A binder for this site on the DUF6150 family protein from Xanthocytophaga had to satisfy two kinds of chemistry at once. Leucines and a tyrosine offered nonpolar surface to bury, but they lay among asparagines, charged side chains and backbone groups that are costly to shield from water without a hydrogen-bond partner.

Target sequence: MKTLALYFSLLTIGIICSSSVPATNTPKKLPIDYCEVYGAIYLEKDRSFADVRVYIEESEGLAKMQVFKEDNALYADKPGIWYITKNRNLANYRVYIEENRSFAQFSIYYIDNPSFAGCR

Starting binder, a 93-residue minibinder: QNIIIEIIKLIKIAKYVMKEIKIIKNSKLNKERKEILVRILMRKVMKEMRKLLREARRKFLGKGPKGERQYKFIKKFVILFFDKLIKKIDKLA

Backbone model:
């Protein structure tokens, strides 16, 4: 019990110290491993708040990632499995859907069979 | 085989996240900083809860009727706590 309280206290101090740094107002560019972009996804309407920019392809063969939409964030735990959240604070990644392919960092195609979800 | 370990792990996660939310809520940080901290916190919590579900699946699923009941119990408990956590986070926004 005391060891757990100390552990949690150390994590709290770490978080508080990080929060002393001025917030970055621009979205961070992710490393270009788009296969790591999965989990709880918030679809941003403003590009400046997004972590990544994505284009939705018209066909499965054109997309870099086949995405299956899950119904709970805790099930979205591997590449290609996304839970679309309405709460920005739950997002593992905030995603903006680009209308022009050349502005996107990678492309996706929504599928309805989780067995085929994944990254190329 | 014993689900007590997994229940204890979930209780530890629950205590940790509720304490951190209270600290963030009561801080003198502005709204934008609080939202960033909540996102960071929830990212860590979801990672730990997903890990716990994977562990429970590995230990209990496919181990007969008792194992399946144990897995279903842990899964249900984790999901119920997570849904309550979401509602609490929504109040902060």

All structures and binding changes described here came from computational prediction, and none was measured.

The starting binder met the target through its second and third helices. Its M42, M46, M49, L53, I79, F82 and I86 covered a patch centred on target L74 and L90, while its R39, R50, R54 and D90 made polar contacts. A script chose the substitutions, and each mutant was compared with its parent, the best design up to that point.

## Mutant 1: R43T and M46W

R43T with M46W was expected to weaken the complex with the target. Both positions lay on helix 2, where R43 had only grazed target N92 and Y93, but M46 had nestled against target A40, L74 and L90. The mutant could not be placed reliably, so its new contacts were unknown. A rigid tryptophan may have been too bulky for a space filled by flexible methionine, although R43T could also have contributed.

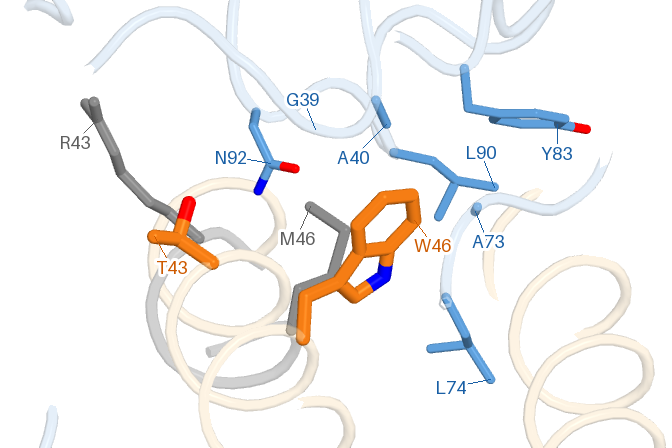
M46W and R43T near target A40, L74, L90 and N92, with old side chains in gray, new ones in orange and target residues in blue. Each close-up shows one of several predicted models, with close polar atoms joined by dashes; only those that persist from model to model count as bonds in the text.

## Mutant 2: R33E and M46Q

Given R33E and M46Q, the mutant was expected to fall short of the parent in binding. R33, on helix 2, had merely brushed the target's S18 and S20 to P22. Glutamine is close to methionine in size, but at binder position 46 it would put a polar amide among nonpolar target side chains. That was a plausible cost, though no dependable binding arrangement emerged to check it against.

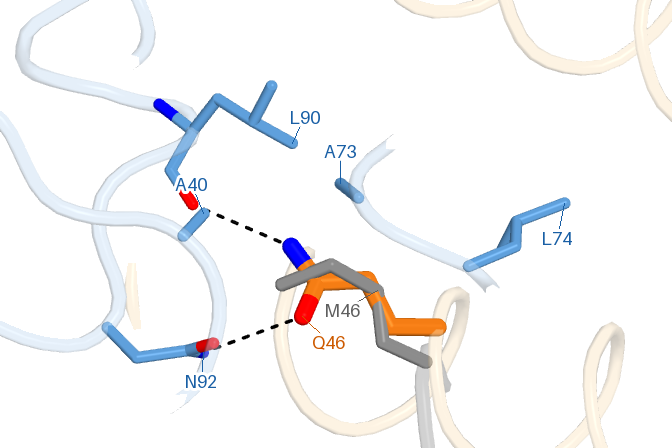
M46Q beside target A40, L74 and L90.

## Mutant 3: F82L and I86V

The F82L, I86V form of the binder was predicted to grip the target less tightly. On helix 3, F82 had rested against target A73 and L74, and I86 against target L90. Both replacements were still hydrophobic but smaller, and the mutant's position on the target became uncertain. Perhaps the shorter side chains no longer reached across the interface.

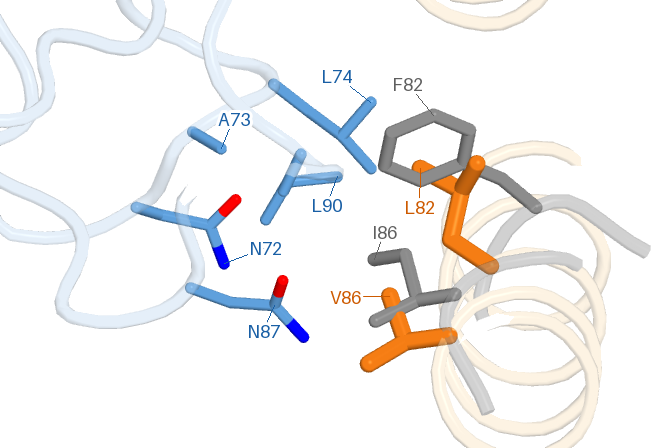
F82L and I86V with target A73, L74 and L90.

## Mutant 4: L37Y, F82M and D90H

Predicted affinity following L37Y, F82M and D90H decreased relative to the parent. L37, on helix 2, had made no lasting contact with the target. The other substitutions removed the ring at binder position 82 and the helix 3 carboxylate that hydrogen-bonded to target N87. Either loss could have mattered, but without a trustworthy model of the complex the blame could not be assigned.

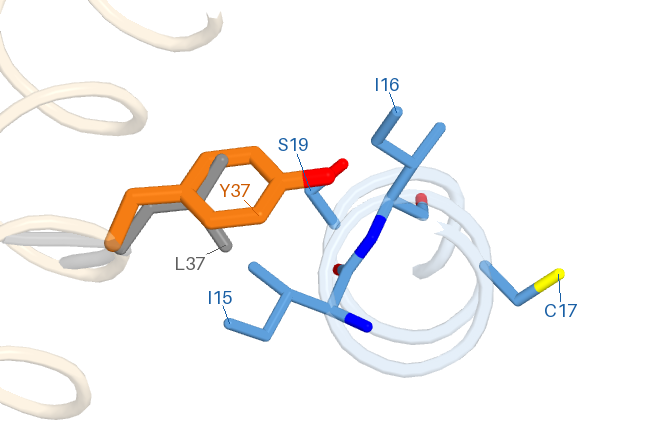
L37Y near target I15, I16, C17 and S19, with the mutant laid onto the parent's pose.

## Mutant 5: R39M, M46E and R50H

Together, R39M, M46E and R50H were expected to weaken the complex, and the mutant found no convincing placement. On helix 2, R39 had formed a salt bridge with target D51, while R50 had hydrogen-bonded to target N92 and the backbone of target A73. Methionine cannot form that bridge, and histidine lacks arginine's reach. M46E also put a charge against the nonpolar patch, so there were several possible causes. The starting design remained the parent.

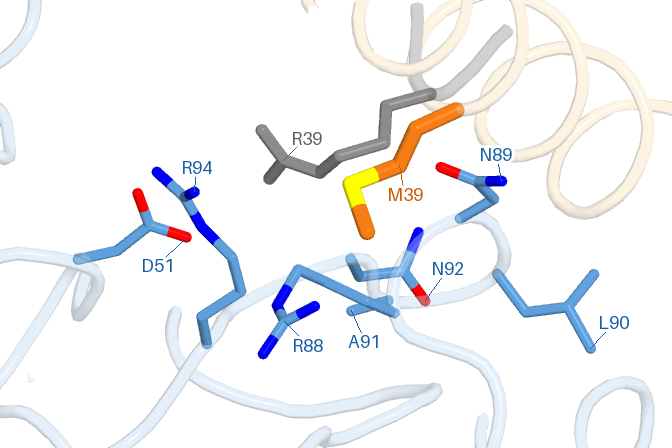
R39M among target D51, N89 and R94, with the mutant laid onto the parent's pose.

## Mutant 6: K15A and R39H

With K15A and R39H, the mutant was expected to surpass the parent in binding by a wide margin. Position 15, on helix 1, engaged the target neither before nor after. R39 had paired with target D51 and leaned on target N89, but it also sat close to the like charge of target R94. H39 gave up the salt bridge, lay against target T24 and N89, and hydrogen-bonded to the backbone of that asparagine.

The binder settled into a new position, with its M42 gaining target N89 and its M46 losing target L74. A compact, largely neutral histidine plausibly kept a polar anchor while relieving repulsion, although a contribution from K15A could not be excluded. This mutant became the parent.

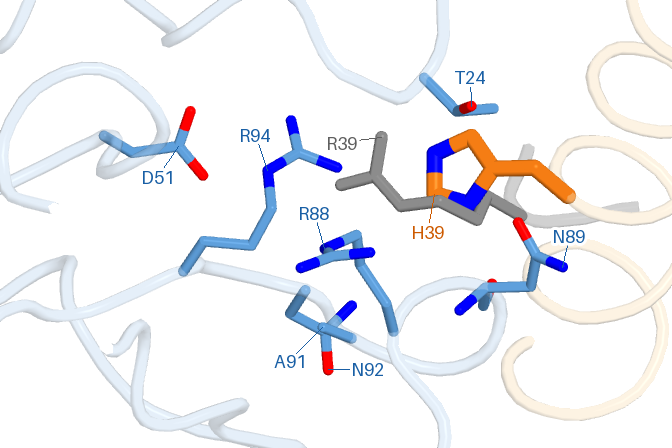
R39H with target T24, D51, N89 and R94.

## Mutant 7: R58S and K75E

The R58S, K75E form was predicted to hold the target more tightly. Position 58, on helix 2, stayed clear of the interface. On helix 3, the binder's K75 had simply lain against the target's Y75, whereas E75 kept that contact and added a hydrogen bond. A carboxylate is a good acceptor for a tyrosine hydroxyl, which may explain the gain.

The same target tyrosine also acquired a hydrogen bond with binder Y71 and a contact with binder L53, while losing its contact with binder I79. Both substitutions were carried forward.

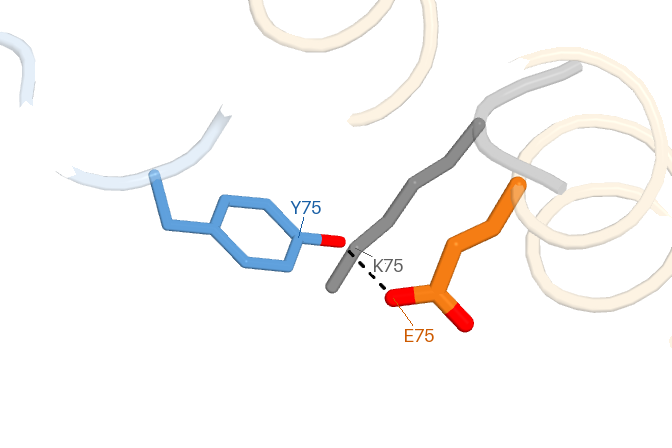
Binder K75E beside target Y75.

## Mutant 8: E20Y and F82L

Computed affinity after E20Y and F82L fell far below that of the parent. On helix 1, E20 had skimmed target L10, and Y20 now touched target I13. Binder F82 had spanned target A73, L74 and L90, but L82 reached only L74.

The binder also moved, and its H39 left target N89 to hydrogen-bond with the backbone of target A91. F82L had now appeared in two losing mutants, suggesting that the larger ring helped seat helix 3, though it was never tested alone.

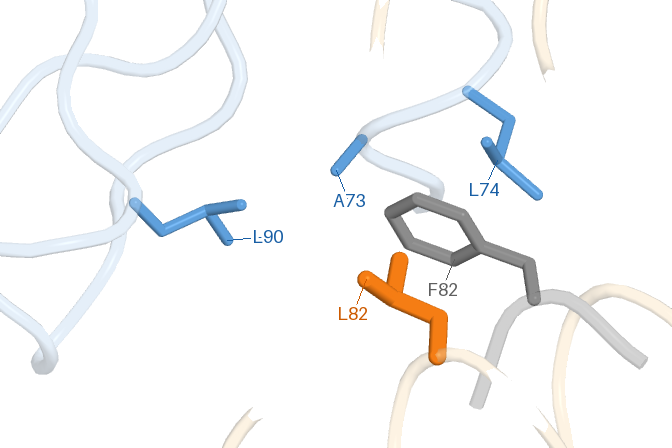
F82L against target A73, L74 and L90.

## Mutant 9: R50H and Y71R

R50H with Y71R was expected to weaken the complex greatly, and no credible bound structure was obtained. In the parent, R50 lay along target L74 and D77 and hydrogen-bonded to target N92 and the backbone of target A73 and A76. Histidine probably could not span that network. Y71R also removed the helix 3 tyrosine that bonded to target Y75, so the damage may have been shared.

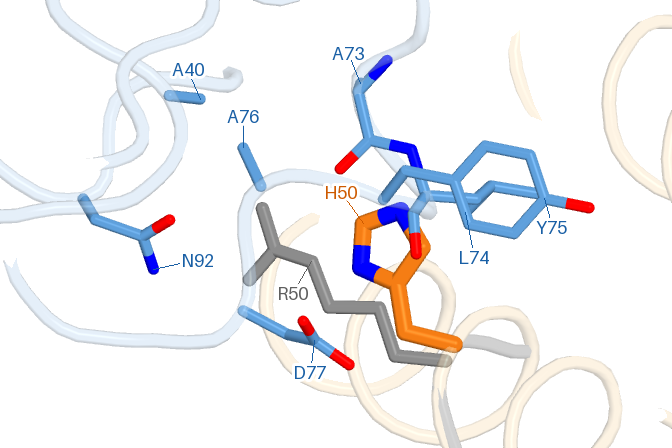
R50H near target A73, A76, D77 and N92, with the mutant laid onto the parent's pose.

## Mutant 10: R43L, I79F and F81Q

Given R43L, I79F and F81Q, the mutant was expected to outdo the parent in binding. Binder R43 had sat near the like charge of target K28, whereas L43 was uncharged and fitted against target N92. On helix 3, I79 had only grazed target N72 and L74, but F79 made full contact with both and with target Y75. Position 81 stayed out of the interface.

Less repulsion and more buried surface were both reasonable explanations, and this mutant could not separate them. All three substitutions passed into the new parent.

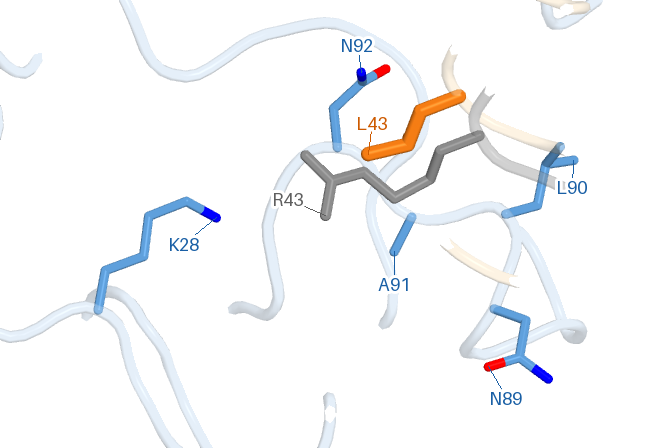
R43L with target K28 and N92.

## Mutant 11: E35M, H39L and V78F

The form carrying E35M, H39L and V78F was predicted to grip the target far less tightly, and its placement was unresolved. E35, on helix 2, and V78, on helix 3, had been marginal to the interface. Leucine at position 39, however, could not reproduce histidine's hydrogen bond to the backbone of target N89. That loss was the likeliest cause, though crowding by F78 near target L74 was also possible.

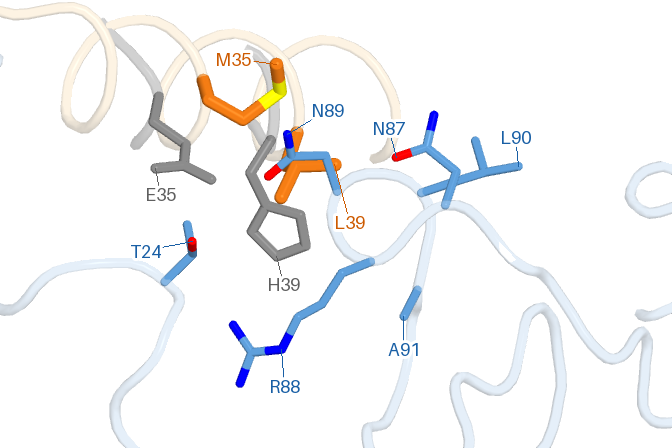
H39L and E35M near target T24 and N89, with the mutant laid onto the parent's pose.

## Mutant 12: I21R and R57Q

Modelled affinity following I21R and R57Q dropped sharply from that of the parent, and the complex could no longer be modelled with any certainty. Neither I21 on helix 1 nor R57 on helix 2 had consistently touched the target, so the contacts did not explain this result.

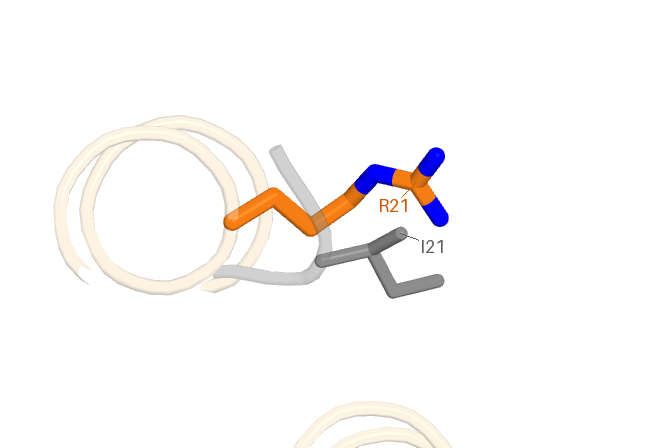
I21R, with the mutant laid onto the parent's pose and no target residue close enough to draw.

## Mutant 13: K12A and I13F

K12A with I13F was expected to leave the complex about as strong as before. Both helix 1 positions had been away from the target. The binder shifted somewhat and A12 brushed target Y7, but F13 found no partner, so there was little new interface to gain from. The parent was retained.

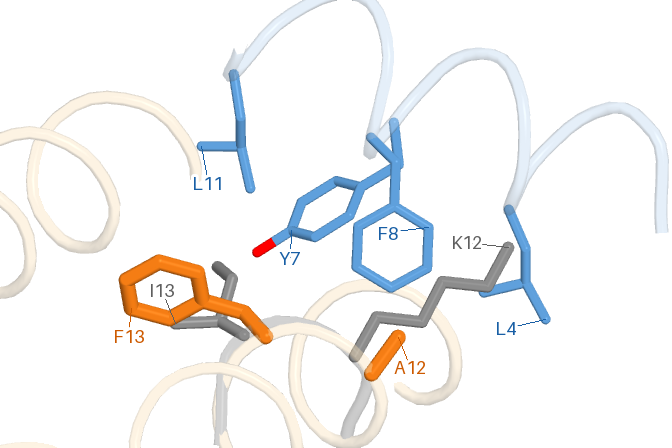
K12A and I13F near target L4, Y7, F8 and L11, with the parent laid onto the new pose.

## Mutant 14: L37A and L43Y

With L37A and L43Y, the mutant was expected to bind less well than the parent. Position 37 remained outside the interface. Binder L43 had fitted against target N92, but Y43 hardly reached it, and the binder changed position. The larger ring may have suited this spot poorly, although L37A could have acted through the binder's own fold.

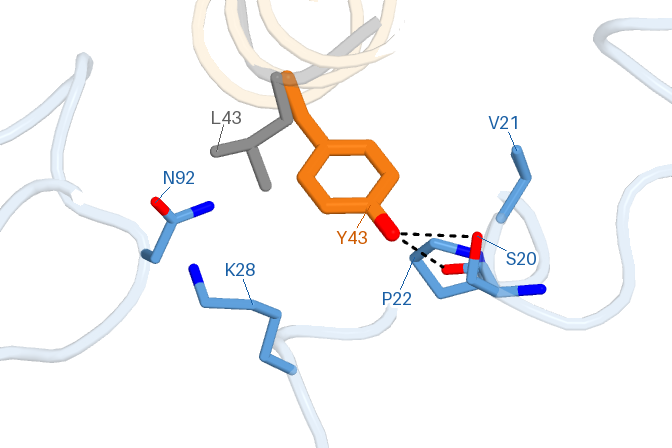
L43Y near target P22, K28 and N92, with the parent laid onto the new pose.

## Mutant 15: E6Y and L37Q

The E6Y, L37Q form was predicted to grip the target about as tightly as the parent, and it was not adopted. The binder moved, but neither position 6 on helix 1 nor position 37 on helix 2 engaged the target before or after. This tolerance at position 37 pointed tentatively to L43Y as the problem in mutant 14.

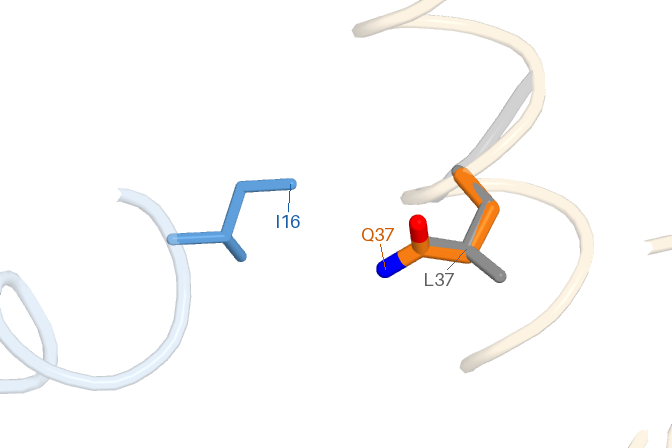
L37Q near target I16, with the parent laid onto the new pose.

## Mutant 16: I21R and K84Y

Predicted affinity following I21R and K84Y was roughly maintained, and the parent stayed in place. Despite a change in the binder's position, neither residue 21 nor residue 84, on helix 3, met the target. Since I21R was tolerated here, the loss in mutant 12 may have come from R57Q or from that particular pairing.

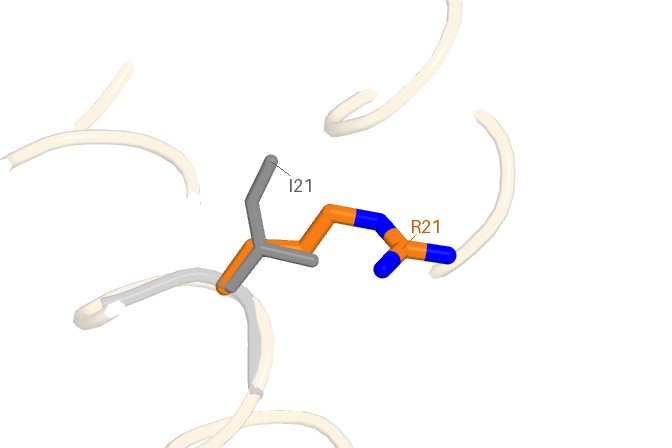
I21R, with the parent laid onto the new pose and no target residue close enough to draw.

## What the target wanted from a binder

The best design was mutant 10, which carried K15A, R39H, R43L, R58S, K75E, I79F and F81Q. It was predicted to bind far better than the starting design, with a confidently modelled interface.

Final sequence: QNIIIEIIKLIKIAAYVMKEIKIIKNSKLNKERKEILVHILMLKVMKEMRKLLREARSKFLGKGPKGERQYKFIEKFVFLQFDKLIKKIDKLA

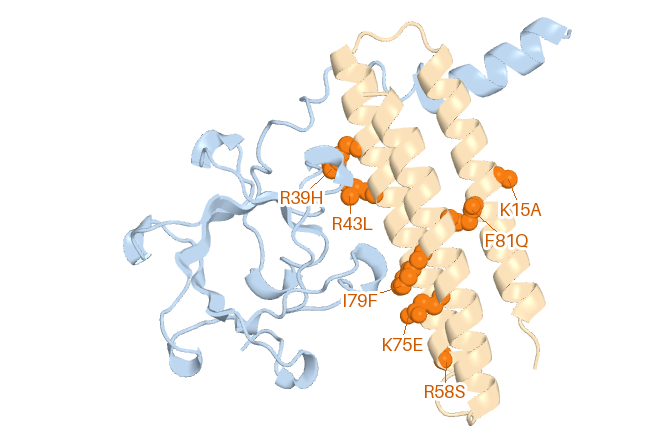
The whole final complex, with the target in pale blue, the binder in pale orange and side chains that differ from the start as orange spheres.

The predictions favored a well-filled nonpolar centre on helices 2 and 3. Binder M42, M46 and I86 covered target L90, while binder M49, L53, F79 and F82 covered target L74. Flexible methionine appeared to suit position 46, and phenylalanine positions 79 and 82.

Around that centre, they favored polar side chains with specific partners: binder H39 for the backbone of target N89, binder R50 for target N92 and the backbone of A73 and A76, and binder Y71 and E75 for target Y75. Binder R54 paired with target D77 and binder D90 with target N87, while an uncharged leucine fitted at position 43.

Because substitutions always came in groups, the warnings remained inferences. The predictions argued against bulky or polar residues at binder position 46, smaller ones at 82, a short side chain at 50, purely nonpolar ones at 39, and positive charge facing target K28 or R94.